# An antibody Fv at a helix, loop and strand of a Helicobacter DUF493 protein

The starting design is an antibody Fv whose heavy and light chains sit across a helix, a loop and a strand of its target, a DUF493 domain-containing protein from Helicobacter. All structures and effects described here come from calculation, not from experiment.

Target sequence: MENKNEIQYPCSWHYRIIGNSKNELIEAAFEIIEKEFIHTLGKESSGGKYHSINLEIDVETKEERDKIFADLQKDSRIKFVL

Starting design: VH: EVQLVESGGGLVQPGGSLRLSCAASGFTFSNYRMNWVRQAPGKGLEWVGQIRSKSKGGTTHYAESVKGRFTISRDDSKNSLYLQMNSLKTEDTAVYYCARSTNSHPSFIKYWGQGTTVTVSS VL: DIVMTQTPLSLSVTPGQPASISCKSSQSLVNSYGQTYLNWVLQKPGQSPQRLIYEASFRASGVPDRFSGSGSGTDFTLKISRVEAEDVGVYYCMQNKGDPTFGQGTKLEIK

Computed backbone of the complex, before any changes:
């Protein structure tokens, strides 16, 4: 039986933030995410130029999920949000 | 620009009571668990207790040394943290710091206030 | 309670020389995901405590890269590669796997 494509909320959502400085990525996450979350170190790029931090956050709505993505994306310390 | 400003310290006799306040600004206070940490003169840091955010039930947790005598409360509408200290003892003499933890797991105490001094003396 | 033991309790260091502070816990501070509940806090003379290192090795914003933390399990180290005058103060390790507890502190002075 085919499942619906819709995500059930609340749910656990994952982001990956990527940037030039591990310390700046972590501090940006602390400043942007004003609710409980889990962070873990991700892999470095070839040559160590980029660092990544994985973020796991329980989101109550699609609107909250998308707002967190946008807020992360706006921060100059974060090069990419996946 | 997270700011935490403690007040309400002073001189009190053993067996007395005192209430400390911490005014918070620069963040959404209601979302964060908050701590009290103290430092006796010439001594190290000692955690006193914490209160969770209201979304986590606003539950409190205390060090054994203060359990039953101290009560932590919060007023999210005033961005304020409180410490009610009853049955004070001379060993409660300390600078008391208000402190904010990160919301992450693992959690860390990230921001500290300037402290307010409590002296318990005959 | 988890007991935190720091050594040495005091250091006197010539400027430009390295310093190393050990912190040992009575129980493992690592969870099943490999995350570590160990922090370092600095209290400069006449000031309130300030954040230094998170999760054993993450430097807080504004902390110079001459500070580094390492360790796992029950044994942790804070290193300063080249001590500067502004580094004077008392360094505390702190755990929050259980109810938070602090080491006794290590006083760093300039020789």

Numbering runs sequentially along each chain, and binder residues are labelled heavy or light. CDR-H3 lies in the middle of the site, where heavy Asn103 and His105 form backbone hydrogen bonds with target Phe37. CDR-H1 and CDR-H2 meet target Glu34 and Glu36 in the loop. The light chain reaches target Ile26, Glu27 and Phe30 on the helix and His39 on the strand.

Each variant is compared with the template, meaning the best design so far.

## Around the rim of the site

The first replacement is heavy Tyr32→Lys in CDR-H1, where the tyrosine rests against target Glu34. Predicted binding is about the same, so the starting design remains the template. The lysine finds no lasting partner despite the nearby acid. Heavy Thr28 loses its hydrogen bond to target Glu34 while heavy Asn103 gains one to that residue's backbone, perhaps an even trade.

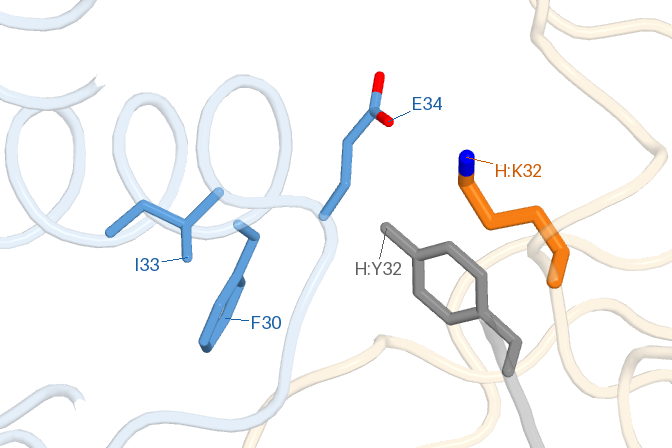
Heavy Tyr32→Lys is shown near target Phe30, Ile33 and Glu34, with the old side chain gray, the new one orange and the target's residues blue. Throughout, dashed lines are the polar contacts of just the one model drawn; only those that persist from model to model count as bonds in the text.

Light Gln35→His changes a CDR-L1 residue that hydrogen-bonds to the backbone of target His39. The calculation has no real preference, and the template stands. Histidine keeps the bond and also leans on target His39 and Thr40, so added contact need not improve a design.

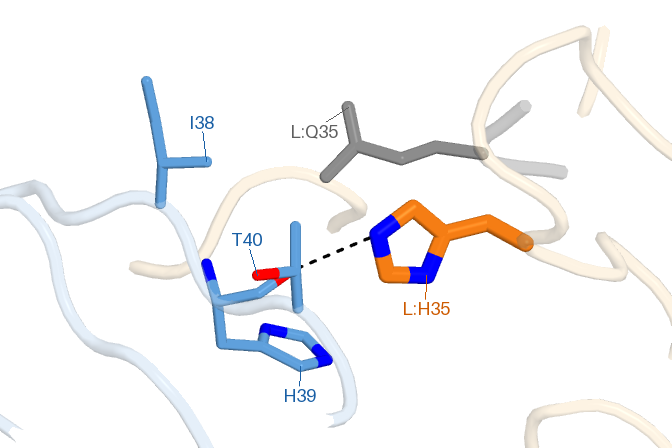
Light Gln35→His is shown beside target Ile38, His39 and Thr40.

In CDR-L2, light Arg59→Tyr replaces a residue that only grazes target Asn23. Affinity is expected to stay level, and arginine is retained. Tyrosine lies against that asparagine and hydrogen-bonds to it through its own backbone, contacts that may be worth little where water competes for them.

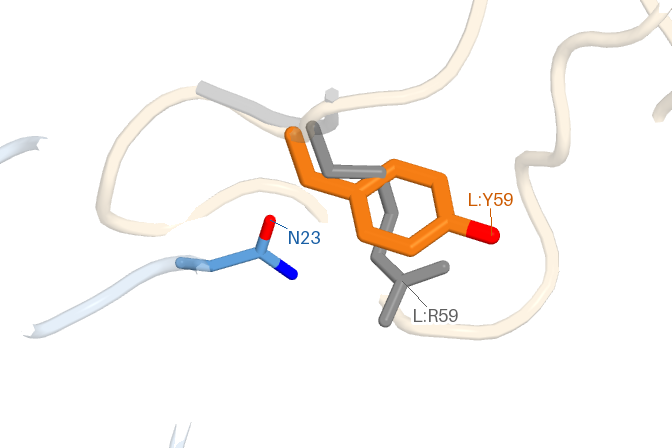
Light Arg59→Tyr is shown with target Asn23.

Light Asp99→Asn removes a charge from a CDR-L3 position with no persistent target contact. It is expected neither to help nor to hurt, and is not kept. Asparagine is equally detached, which probably explains the result.

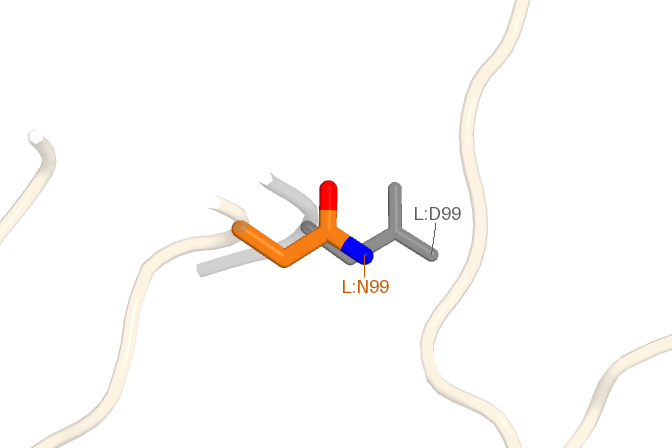
Light Asp99→Asn is shown with no target residue near enough to draw.

## CDR-H3 and the charged contacts around it

Heavy Ser104→Tyr alters a small residue nestled against target Phe30 and Phe37. The replacement is predicted to weaken binding, and serine stays. The variant cannot be placed reliably on the target, so its contacts are unknown, but a bulky ring may not fit beside the target's own rings.

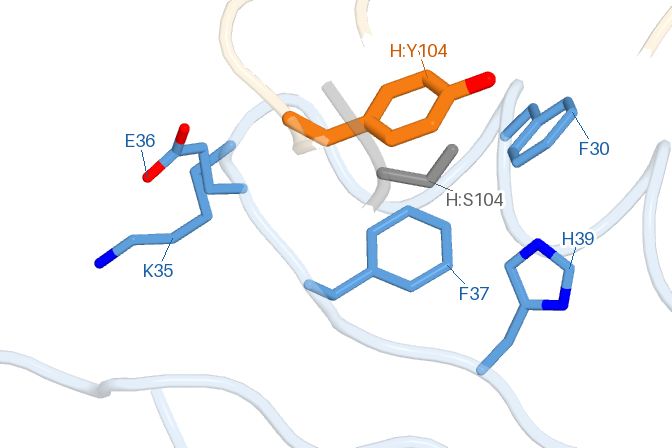
Heavy Ser104→Tyr is shown among target Phe30, Phe37 and His39.

In CDR-H2, heavy Lys56→Asn replaces a residue that lies along target Glu36 and forms a salt bridge with it. Little change in affinity is predicted, and the template keeps lysine. Asparagine still touches the glutamate without pairing charges, suggesting that this salt bridge is dispensable.

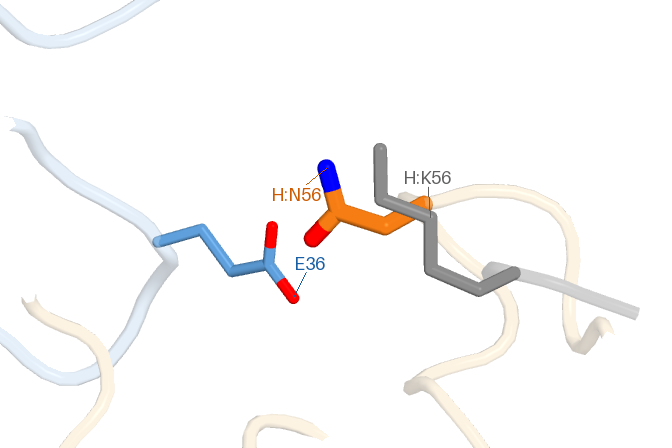
Heavy Lys56→Asn is shown next to target Glu36.

The next variant combines heavy Lys110→Val with light Glu55→Lys. In the template, the former position makes a salt bridge with target Glu27, and the latter a hydrogen bond with target His39. The pair is disfavored by the calculation and dropped. No dependable arrangement emerges for the complex. Valine cannot make a salt bridge and lysine reverses the glutamate's charge, so either or both could be responsible.

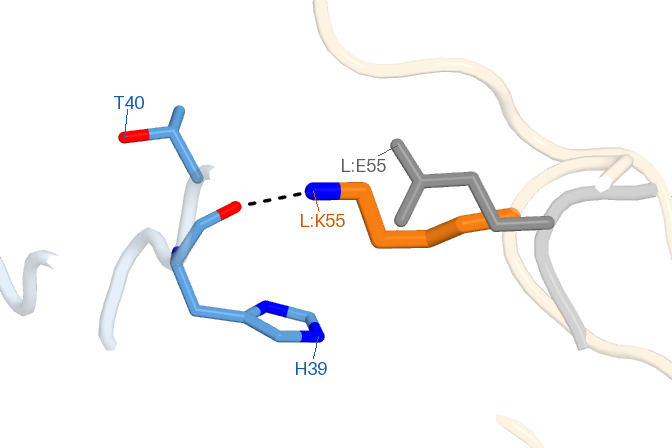
Light Glu55→Lys is shown with target His39 and Thr40.

Heavy Ser104→Gln returns to the serine that touches target Phe30 and Phe37. It is expected to hurt, so the template is unchanged. The binding geometry is uncertain, but a flexible polar chain faring poorly alongside tyrosine points toward size as the problem.

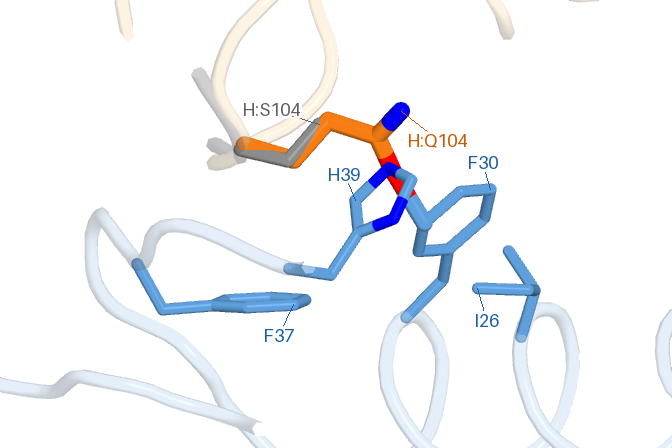
Heavy Ser104→Gln is shown near target Ile26, Phe30, Phe37 and His39.

Next door, heavy Asn103→Tyr changes a residue that contacts target Lys35 and Glu36 and pairs with the backbone of Phe37. Reduced affinity is expected, and the variant is set aside. Its position on the target is unresolved. Possibly the large, rigid ring cannot be accommodated while the backbones stay paired.

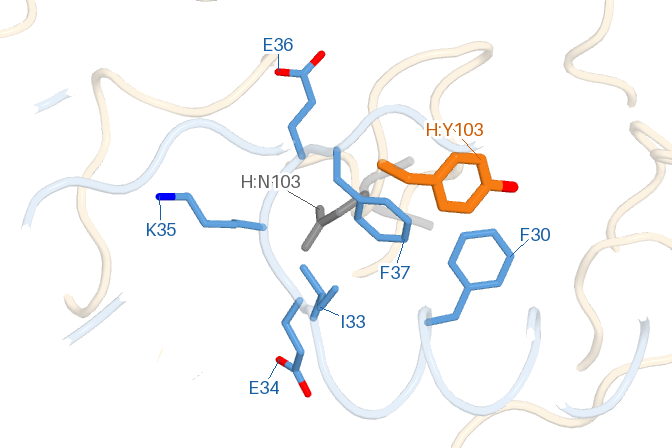
Heavy Asn103→Tyr is shown with target Phe30 and the loop from Ile33 to Phe37.

## Along the target's loop and strand

Heavy His105→Tyr comes together with light Gln35→Asn. The histidine touches target Ile38 and pairs with the Phe37 backbone, while the glutamine bonds to the backbone of target His39. Predicted binding hardly moves, and neither replacement is kept. Tyrosine preserves the old contacts, adds a backbone bond to target His39, and touches and hydrogen-bonds to Glu36. Asparagine maintains the glutamine's bond. However, heavy Thr28, Asn31 and Asn103 give up contacts with the target loop, which may cancel the gains.

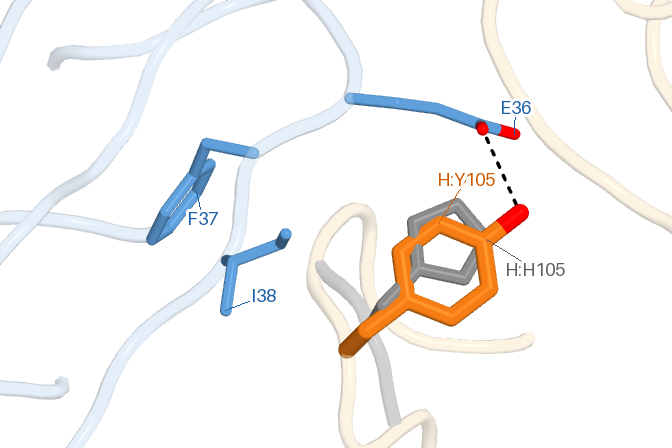
Heavy His105→Tyr is shown beside target Glu36, Phe37 and Ile38.

Another variant joins heavy Asn103→Pro, at the residue lying along target Lys35 and Glu36, with light Tyr54→Thr, at a framework residue touching target Phe30. The calculation rates it level with the template, which stays. Proline meets target Phe30 and Phe37 and retains the backbone bond, presumably through its carbonyl, since it has no amide hydrogen. Threonine loses touch with the target, while heavy Ser53, light Tyr33 and light Gln35 gain contacts. The two replacements may offset each other, but their effects cannot be separated.

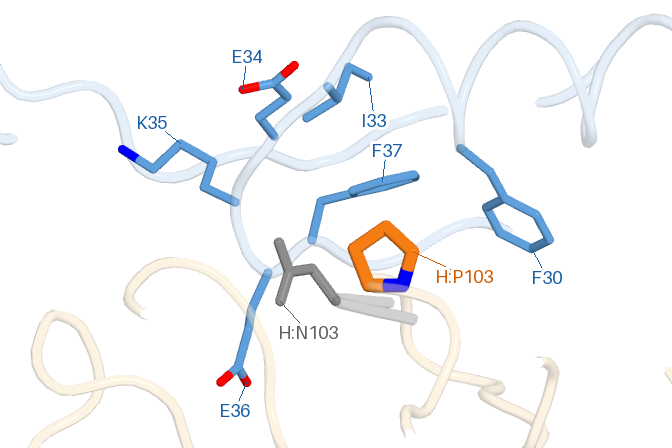
Heavy Asn103→Pro is shown with target Phe30 and residues Ile33 to Phe37.

Heavy Arg33→Tyr replaces a CDR-H1 residue that forms a salt bridge with target Glu36. Weaker binding is predicted, so arginine remains. The modelled complex is too uncertain to read. Lost charge may matter, but heavy Lys56 gives up its bridge to the same glutamate at little cost, so tyrosine's shape may also be at fault.

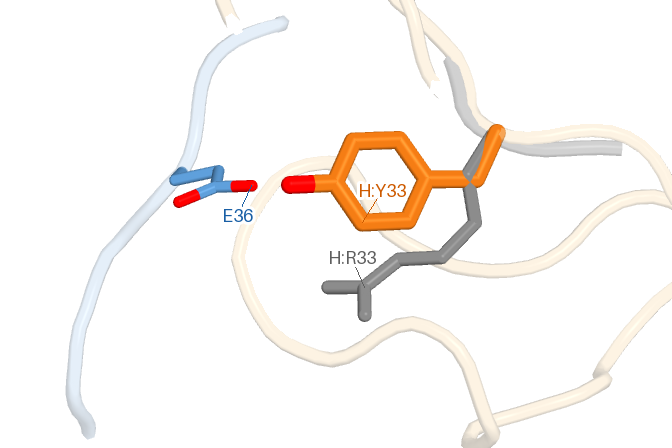
Heavy Arg33→Tyr is overlaid on the template's pose beside target Glu36.

Heavy Ser104→Leu puts a hydrophobic side chain where serine meets target Phe30 and Phe37. This is expected to reduce affinity and is not adopted. No trustworthy placement is found. Leucine should suit aromatic neighbors chemically, so its result, with those of tyrosine and glutamine, suggests a shortage of room.

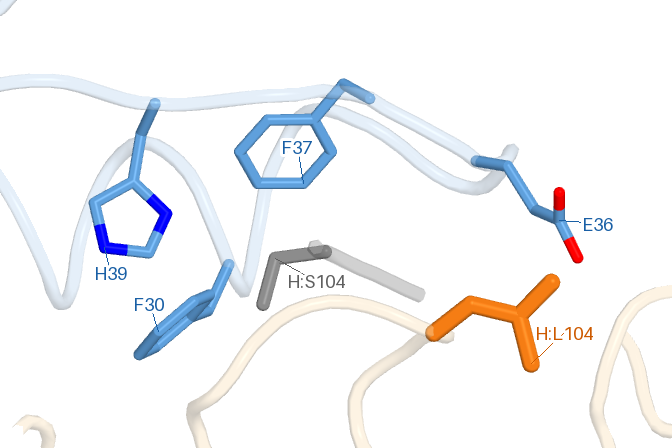
Heavy Ser104→Leu is overlaid on the template's pose near target Phe30, Glu36, Phe37 and His39.

## The target's helix and the adjoining loop

Heavy Pro106→Thr is paired with light Phe58→Leu. The proline rests on target His39, and the phenylalanine on target Ile26 and Leu41. Together they are predicted to strengthen binding, and this variant becomes the template. Threonine only brushes target His39, leucine shifts to target Asn23, and heavy Asn103 loses contact with target Glu36. These contacts do not explain the gain, and neither replacement can be credited alone.

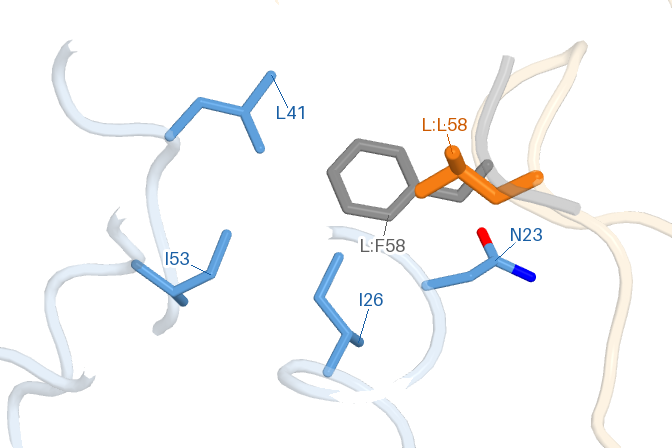
Light Phe58→Leu is shown among target Asn23, Ile26, Leu41 and Ile53.

Heavy Thr102→Val exchanges a hydroxyl for a methyl group. The threonine touches target Phe30 in the starting design but has no stable contact in the current template. The calculation favors the replacement, and it is carried forward. Valine settles against target Phe30, while heavy Thr28 gains a backbone hydrogen bond to target Glu34, and heavy Ser104 and light Gln35 gain contacts with target His39. A nonpolar side chain of the same size probably suits the aromatic ring better.

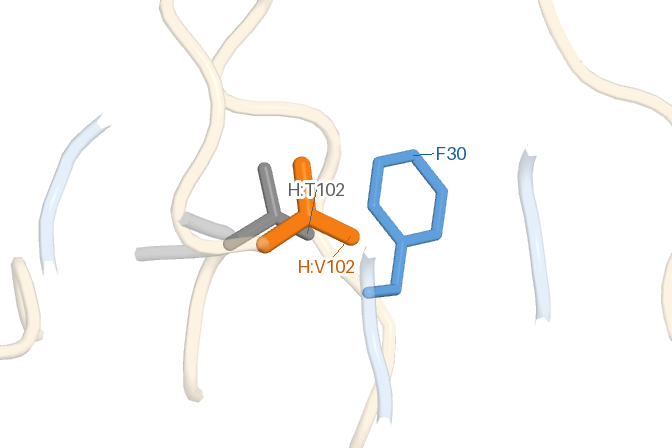
Heavy Thr102→Val is shown with target Phe30.

Further along CDR-H3, heavy Phe108→Gln changes a residue with no consistent hold on the target. It is expected to enhance affinity greatly, and it joins the template. Yet glutamine only skims target Phe30, and heavy Asn31, heavy Asn103 and light Gln35 lose contacts with target Lys35, Ile33 and His39, respectively. The contacts leave the result unexplained, though an effect on the shape of CDR-H3 is possible.

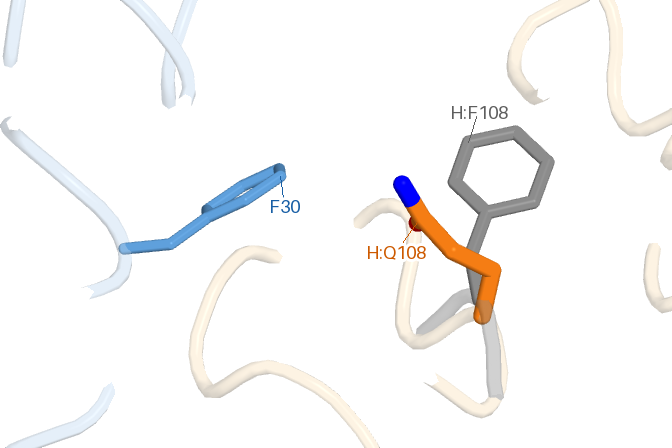
Heavy Phe108→Gln is shown near target Phe30.

Heavy Asn103→Leu replaces a residue that now touches target Lys35 and Phe37 and still pairs with the Phe37 backbone. The change is expected to help and is kept. Leucine preserves the pairing and spreads along target Glu34, Lys35, Glu36 and Phe37, although heavy Tyr32 parts from target Glu34. It plausibly covers the nonpolar portions of these residues without tyrosine's bulk, though tyrosine and proline are tested only on the starting design.

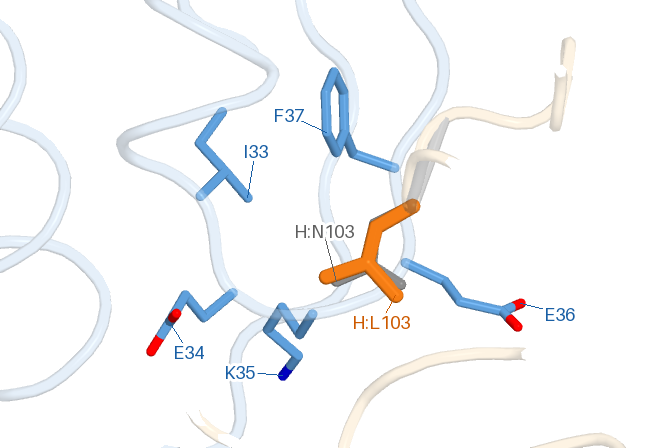
Heavy Asn103→Leu is shown along target Ile33 to Phe37.

## The interface as a whole

That variant is the best overall, carrying heavy Thr102→Val, Asn103→Leu, Pro106→Thr and Phe108→Gln with light Phe58→Leu. The calculation favors it over the start by a wide margin and models its interface with confidence.

Final design: VH: EVQLVESGGGLVQPGGSLRLSCAASGFTFSNYRMNWVRQAPGKGLEWVGQIRSKSKGGTTHYAESVKGRFTISRDDSKNSLYLQMNSLKTEDTAVYYCARSVLSHTSQIKYWGQGTTVTVSS VL: DIVMTQTPLSLSVTPGQPASISCKSSQSLVNSYGQTYLNWVLQKPGQSPQRLIYEASLRASGVPDRFSGSGSGTDFTLKISRVEAEDVGVYYCMQNKGDPTFGQGTKLEIK

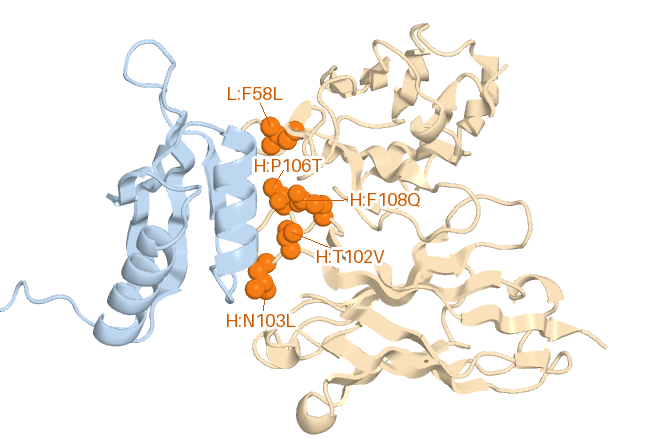
The whole final complex is shown with the target pale blue, the binder pale orange and the side chains that differ from the start as orange spheres.

The predictions favor a binder whose CDR-H3 pairs with the backbone of target Phe37 through heavy positions 103 and 105. Around that pairing they prefer moderately sized aliphatic side chains: valine at heavy 102 against target Phe30, and leucine at heavy 103 along the loop. Heavy 104 does best as a small serine, which in the final model also hydrogen-bonds to target His39 and the Phe37 backbone. Glutamine is strongly preferred to phenylalanine at heavy 108, while heavy Thr106 and light Leu58 are supported only as a pair.

Polar partners surround this center in the favored model. Heavy Lys110 forms salt bridges with target Glu27 and Glu31, light Arg51 with target Glu27, and heavy Lys56 with target Glu36. Light Tyr54 lies along the helix, and light Gln35 and Glu55 hydrogen-bond to target His39.

The calculations argue against larger residues at heavy 104, against tyrosine at heavy 103 or 33, and against removing the charge at heavy 110 while reversing that at light 55. Extra contacts at rim positions such as light 35 and 59 are predicted to bring little by themselves.